# Substitutions in a helical minibinder against a DUF2195 family protein

The binder covered a surface of mixed hydrophobic and charged patches on its target, a DUF2195 family protein from Rhodanobacteraceae. Binding effects were not measured, but inferred from computed structures of the complex and the scores of their interfaces.

Target sequence: MNHRMWARIVAVLMLACSAASHAAPGRAKSELCPAPFISDGQWSVGPYGPILTLHTTLCGRLADGYDLASVYVEVVKRFSGNPLWYNPQGLRDQVRCHFALFRQDVTFEIEPSLPYVGEARTITSRCKPKVADPDPPAKS

Starting binder, 68 residues: MSEEKKEEKKEAIETLLVLIEAKLKEVEGNAKKAKEGGMTPEEYEIALEGNKLDAENIIKIIEKIKKM

Predicted starting complex, target first:
Amino acid sequence: MNHRMWARIVAVLMLACSAASHAAPGRAKSELCPAPFISDGQWSVGPYGPILTLHTTLCGRLADGYDLASVYVEVVKRFSGNPLWYNPQGLRDQVRCHFALFRQDVTFEIEPSLPYVGEARTITSRCKPKVADPDPPAKS
Amino acid sequence: MSEEKKEEKKEAIETLLVLIEAKLKEVEGNAKKAKEGGMTPEEYEIALEGNKLDAENIIKIIEKIKKM
Repeated sequence: MNHRMWARIVAVLMLACSAASHAAPGRAKSELCPAPFISDGQWSVGPYGPILTLHTTLCGRLADGYDLASVYVEVVKRFSGNPLWYNPQGLRDQVRCHFALFRQDVTFEIEPSLPYVGEARTITSRCKPKVADPDPPAKS
Repeated sequence: MSEEKKEEKKEAIETLLVLIEAKLKEVEGNAKKAKEGGMTPEEYEIALEGNKLDAENIIKIIEKIKKM
């Protein structure tokens, strides 16, 4: 691990700590900004299959990127009954990815047609993972 | 360290860097909104608590990588 990475990590932590010093008395996150985190959603069909467009609430845009169990539970409860819903593990990782990387977005899309590749690959693909097998095996 | 463990650690570091970059952009964006009047003081207070929680999670990820 090099010194530049350490310096950037320390700087991020120092900024977060300094910013928190202006907050009201420390309270649990759920007390300051409770669910719901998703206000609405619409299904559509795009060029590669179904698309669920999700609308975030203010608290969803302000929630930390790692309090994702309650967000995905909201999505499942409200939208998984639709026939266009499939690939729940992939959709879970897409929801988690959007709240980790693009939390400020008022809307975002999740797509059952995008492959389940795991959280790390979903994040490094910026929430748009490619086909699980982008090249077919030769002569198999 | 085996080749598989080296690749796993490399992937974890890449993931961490993407998460840190996204968080820095969010912190900058919220600070700009607060300065320019696009965010109420209450909204900014909530964002600051989110910064604290995200920093704690980033530290946990760093500690996991250090043990790899």

In the starting model, the binder's first helix lay along the target's Ala120, Ile123 and Leu101, and made polar contacts with its Arg126, Arg103 and Gln104. The second helix covered the target's Leu32, Cys33, Leu58 and Leu62, and reached its Lys29, Asp64, Gly65 and Arg103. Each trial altered the binder and was compared with the best design so far.

## Trial 1. Ile13 to Val and Leu17 to Ile

With Ile13 changed to Val and Leu17 to Ile, predicted binding was essentially unchanged. Neither first-helix position touched the target consistently, before or after. The pose shifted, but these conservative hydrophobic exchanges apparently had little to gain or lose, and the starting design was retained.

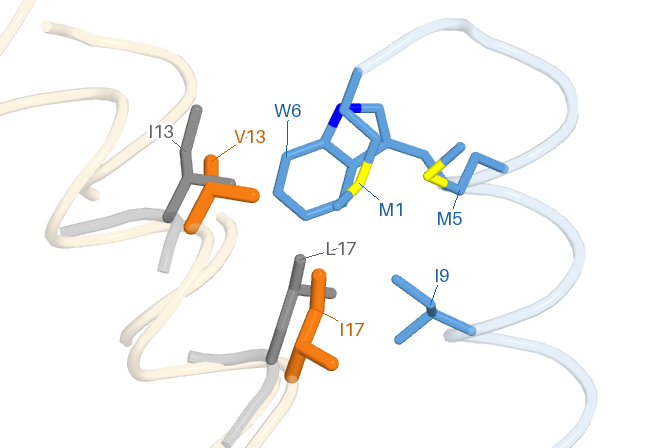
Binder Ile13 to Val and Leu17 to Ile near target Met1, Met5, Trp6 and Ile9, with old side chains gray, new ones orange and target residues blue. Dashes in these pictures mark polar contacts in a single prediction; only those that persist from model to model count as bonds in the text.

## Trial 2. Glu43 to Ile

When Glu43 was changed to Ile, the modelled interface deteriorated sharply. This second-helix glutamate had rested against the target's Leu58 and Leu62, whereas the variant could not be placed reliably. Isoleucine might seem a natural partner for leucines, but its branching near the backbone or its lack of a polar tip may have suited the site poorly. Glu43 was kept.

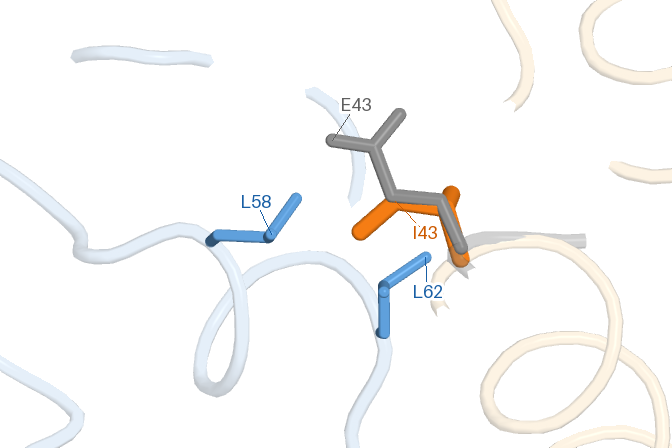
Binder Glu43 to Ile, laid onto the earlier pose, beside target Leu58 and Leu62.

## Trial 3. Ile61 to Gly

The variant carrying Ile61 to Gly scored about level with the starting design. Neither residue at this second-helix position made lasting contact with the target. The pose moved and the binder's Ile46 gained contact with the target's Lys29, without evident benefit. The substitution was not adopted here.

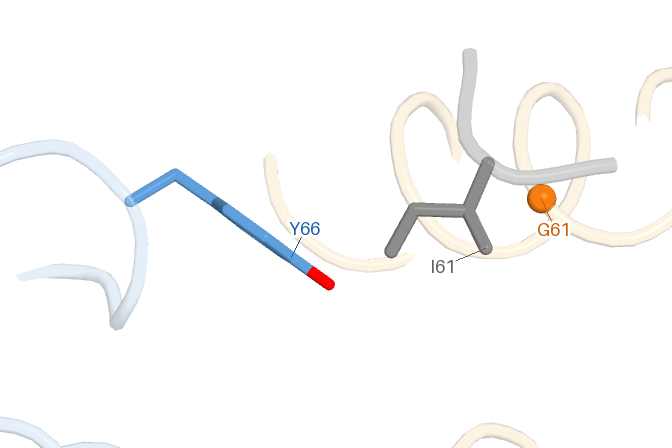
Binder Ile61 to Gly near target Tyr66.

## Trial 4. Leu19 to Asp and Lys66 to Tyr

Changing the binder's Leu19 to Asp and Lys66 to Tyr made the modelled interaction much weaker. Leu19, in the first helix, had lain against the target's Ile123, while Lys66, in the second, had no regular partner. The variant had no dependable pose. A carboxylate in a hydrophobic contact was the likelier cause, although the effects were not separated. Both substitutions were discarded.

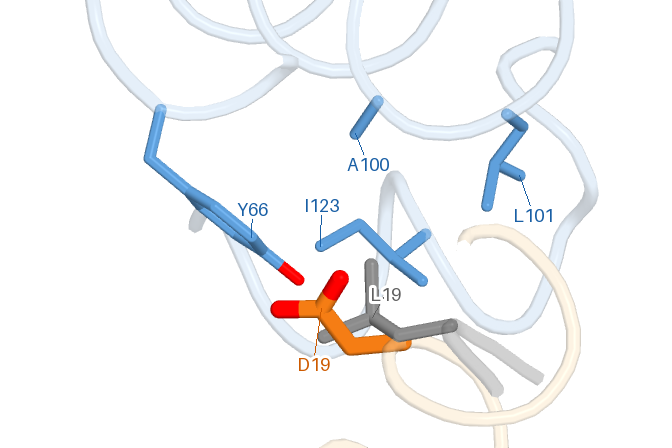
Binder Leu19 to Asp, laid onto the earlier pose, with target Tyr66, Ala100, Leu101 and Ile123.

## Trial 5. Leu17 to Lys and Asn57 to Met

With Leu17 changed to Lys and Asn57 to Met, predicted binding was improved. Neither position, one in each helix, engaged the target steadily in either form. Elsewhere, the binder's Glu14 met the target's Thr124, and its Ile62 met the target's Trp6. The benefit may therefore have been indirect, and could not be assigned to either substitution alone. This variant became the best design so far.

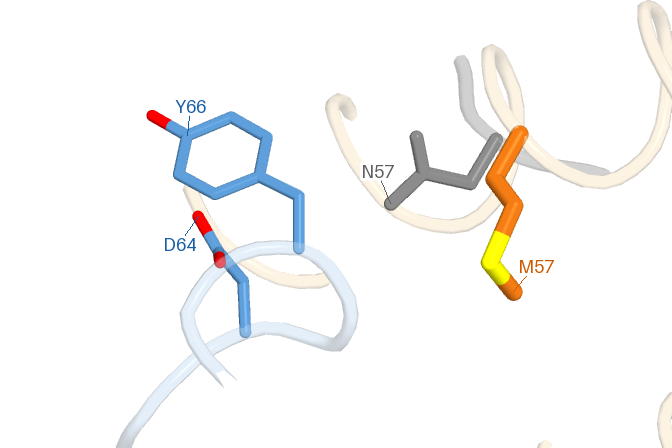
Binder Asn57 to Met near target Asp64 and Tyr66.

## Trial 6. Glu26 to Ser

The design with Glu26 changed to Ser was predicted to bind far more weakly. From the first helix, Glu26 had lain against the target's Arg103 and Gln104, forming a salt bridge with the former and a backbone hydrogen bond with the latter. The variant found no reliable placement, probably because serine is too short and lacks the charge to maintain this network. Glu26 stayed.

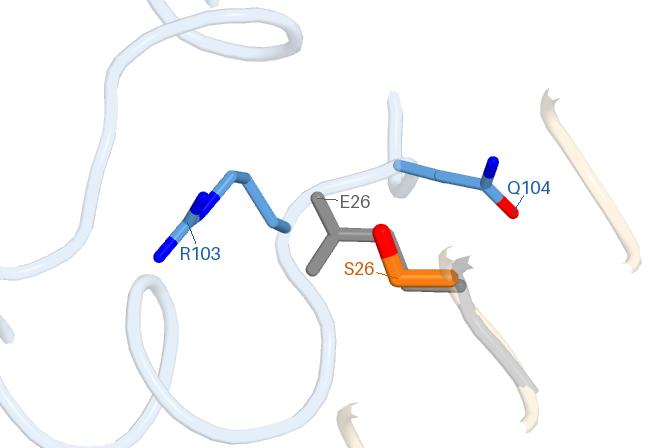
Binder Glu26 to Ser, laid onto the earlier pose, beside target Arg103 and Gln104.

## Trial 7. Ile61 to Gly

Ile61 to Gly, now made alongside Lys17 and Met57, scored above the best design so far. Position 61 again had no persistent target contact with either residue, so the contacts did not explain the gain. The contrast with trial 3 suggested that the effect depended on the surrounding sequence. Gly61 was carried forward.

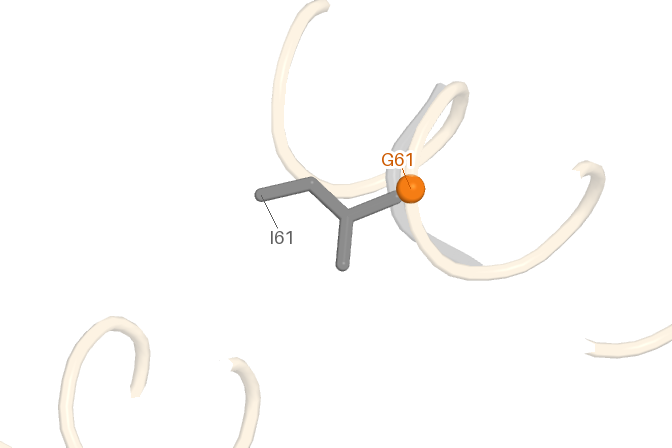
Binder Ile61 to Gly, with no target residue close enough to be drawn.

## Trial 8. Val27 to Arg and Ile62 to Thr

After Val27 was changed to Arg and Ile62 to Thr, predicted binding was greatly reduced. Val27, in the first helix, had grazed the target's Ala16, and Ile62, in the second, had leaned on its Trp6. Neither replacement held a contact. In the shifted pose, the binder's Ala55 left the target's Leu13, although its Glu11 reached the target's Arg121. Lost hydrophobic contact with the target's N-terminal region was a plausible cause, but neither substitution was tested alone. Both were dropped.

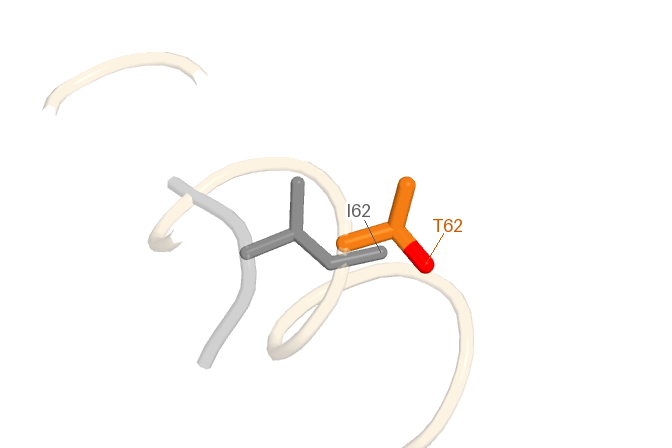
Binder Ile62 to Thr, with the old binder laid onto the new pose and no target residue close enough to be drawn.

## Trial 9. Ala47 to Asn

On changing Ala47 to Asn, the modelled interface deteriorated. The second-helix alanine had brushed the target's Leu62, and asparagine made similarly faint contact with both Leu62 and Arg61. The binder's Lys17 gained the target's Met1, but its Glu26 no longer nestled against the target's Arg103. The larger, polar side chain may have disturbed the fit, and Ala47 was retained.

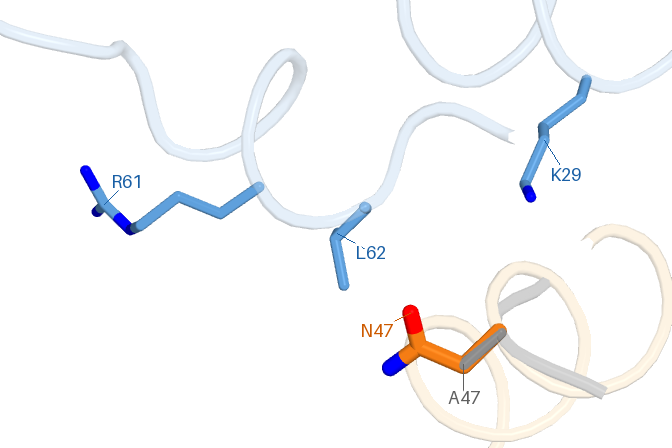
Binder Ala47 to Asn near target Lys29, Arg61 and Leu62.

## Trial 10. Ile20 to Lys and Glu43 to Pro

The variant combining Ile20 to Lys with Glu43 to Pro scored far below the best design so far. Lysine lost the contacts that first-helix Ile20 had made with the target's Trp6 and Ile9. Proline left the target's Leu58 and only skimmed its Leu62. As the pose shifted, binder Tyr44 replaced Ile46 against that leucine, and binder Asp54 lost its salt bridge to the target's Arg103, although binder Lys23 also moved away from that like charge. Either a charge at a hydrophobic site or a proline in a helix could have been responsible. Neither was kept.

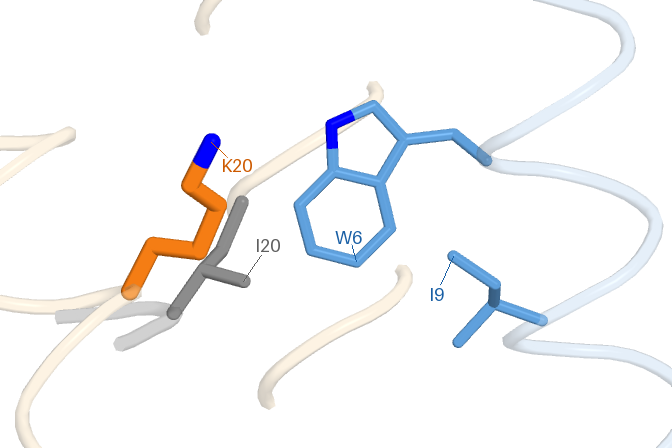
Binder Ile20 to Lys beside target Trp6 and Ile9.

## Trial 11. Glu14 to Phe

With Glu14 changed to Phe, the modelled interaction became much weaker. Both side chains touched the target's Thr124 from the first helix. The binder's Leu53 gained the target's Tyr66, but its Ala55 and Ile62 parted from the target's Leu13 and Trp6, respectively. The bulky ring may have unsettled packing well beyond its own site. The substitution was rejected.

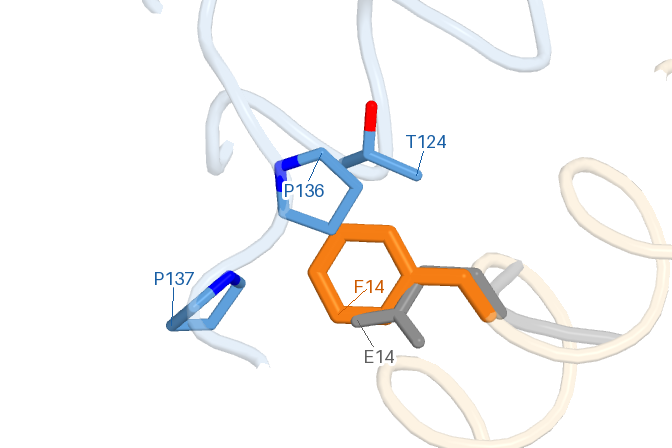
Binder Glu14 to Phe with target Thr124, Pro136 and Pro137.

## Trial 12. Ala22 to Thr

Changing Ala22 to Thr greatly reduced predicted binding. The first-helix alanine had sat against the target's Leu101, and threonine touched Phe102 as well. However, the pose moved, and the binder's Leu19, Glu26 and Glu43 lost their packing against the target's Ile123, Arg103 and Leu58, respectively. The site seemed too tight for even a modest, branched enlargement, so Ala22 remained.

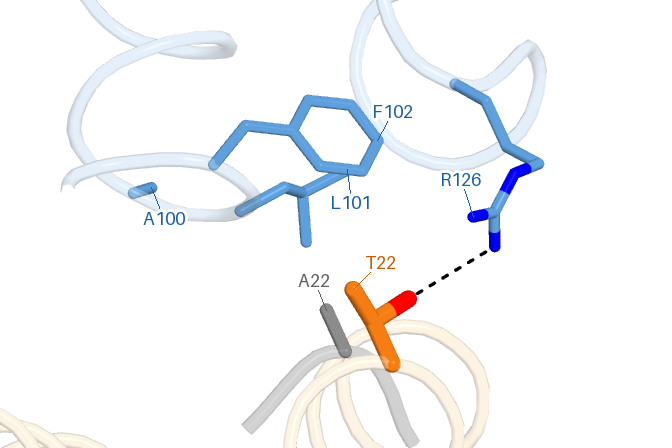
Binder Ala22 to Thr among target Ala100, Leu101, Phe102 and Arg126.

## Trial 13. Glu43 to Arg

The variant with Glu43 changed to Arg was predicted to bind much more weakly. Arginine preserved the contacts with the target's Leu58 and Leu62, while the binder's Ala55 lost the target's Leu13. These contacts explained little of so large a decline, though the added length or positive charge may have been unfavorable. Arginine was not adopted.

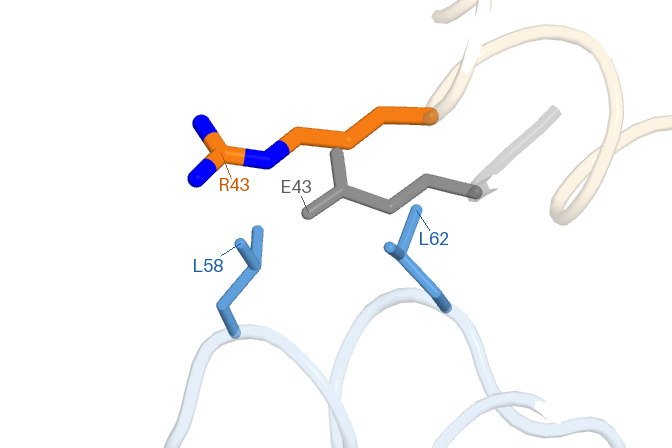
Binder Glu43 to Arg beside target Leu58 and Leu62.

## Trial 14. Glu43 to Gln

When Glu43 was changed to Gln, the modelled interaction became stronger. Glutamine kept the target's Leu62 but not its Leu58, and the binder's Ile62 left the target's Trp6, so added contact did not account for the gain. Unlike isoleucine, proline or arginine, glutamine retains glutamate's shape, and removing the charge may have eased its approach to a hydrophobic patch. Gln43 entered the best design so far.

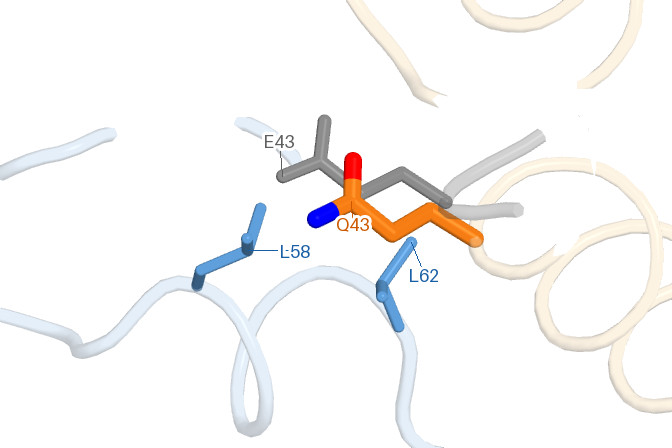
Binder Glu43 to Gln beside target Leu58 and Leu62.

## Trial 15. Val18 to Trp

With Val18 changed to Trp, the modelled interface deteriorated severely. The first-helix valine had fitted against the target's Leu101 and Ile123, but the variant yielded no trustworthy arrangement of the complex. The indole was probably too large for this space, despite being hydrophobic. Val18 was retained.

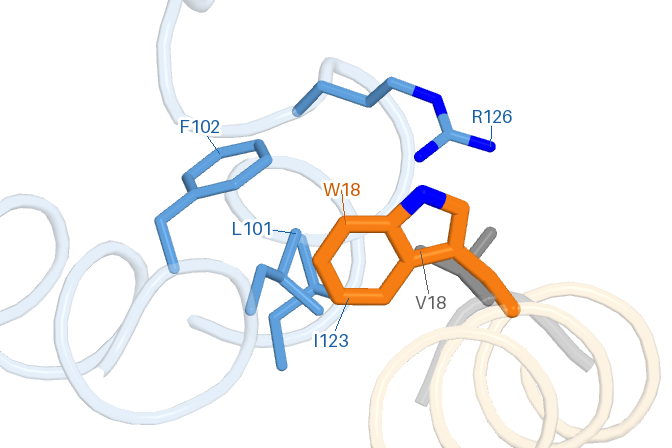
Binder Val18 to Trp, laid onto the earlier pose, with target Leu101, Phe102, Ile123 and Arg126.

## Trial 16. Asn30 to Asp

The variant carrying Asn30 to Asp scored far below the best design so far. Both first-helix residues hydrogen-bonded to the target's Gln104, and the only contact lost was between the binder's Glu49 and the target's Lys29. The contacts thus left the size of the effect unexplained, although a new negative charge one turn from the binder's Glu26 may have been costly. Asn30 was kept.

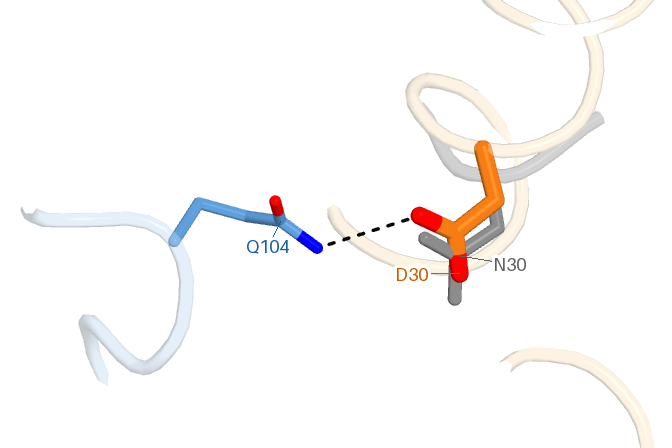
Binder Asn30 to Asp beside target Gln104.

## The final design and the target's preferences

The best design overall came from trial 14 and carried Leu17 to Lys, Glu43 to Gln, Asn57 to Met and Ile61 to Gly. It scored far above the starting design, and its interface was predicted with confidence.

Final binder: MSEEKKEEKKEAIETLKVLIEAKLKEVEGNAKKAKEGGMTPEQYEIALEGNKLDAEMIIKGIEKIKKM

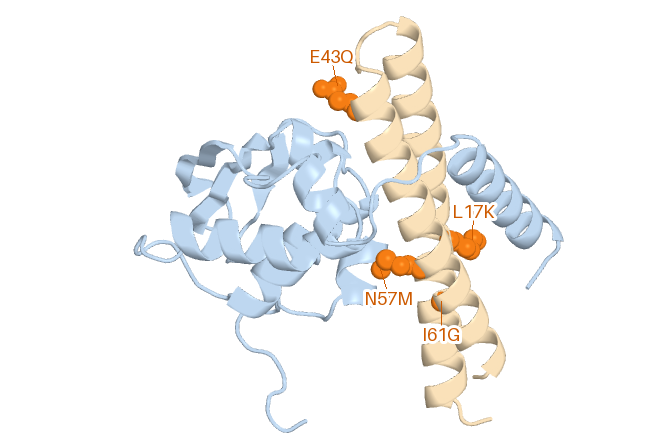
The final complex, with the target pale blue, the binder pale orange and side chains that differ from the start as orange spheres.

The predictions favored compact hydrophobic residues against the target's Leu101 and Ile123, supplied by the binder's Val18, Leu19 and Ala22. Enlarging position 18 or 22 was heavily penalized. Further hydrophobic contact came from the binder's Ile20, Leu24, Ala55, Ile59 and Ile62 along the target's Ile9, Val12 and Leu13. Charged or polar replacements at positions 19, 20 and 62 all fared poorly, though only in paired substitutions.

Around the target's Arg103 and Gln104, the models favored a long acidic side chain at binder position 26 and a neutral amide at 30. The binder's Asp54 also formed a salt bridge to Arg103, while its Glu11 paired with the target's Arg121 and its Glu21 with the target's Arg8 and Arg126, although these three positions were never varied.

Beside the target's Leu62, where the binder's Ile46 also lay, the predictions favored neutral glutamine at position 43 and a small alanine at 47. They argued against isoleucine or arginine at 43 and phenylalanine at 14. Overall, they favored preserving the existing polar network and avoiding extra bulk at the interface, with gains coming from a shape-preserving removal of charge and from positions that made no lasting target contact.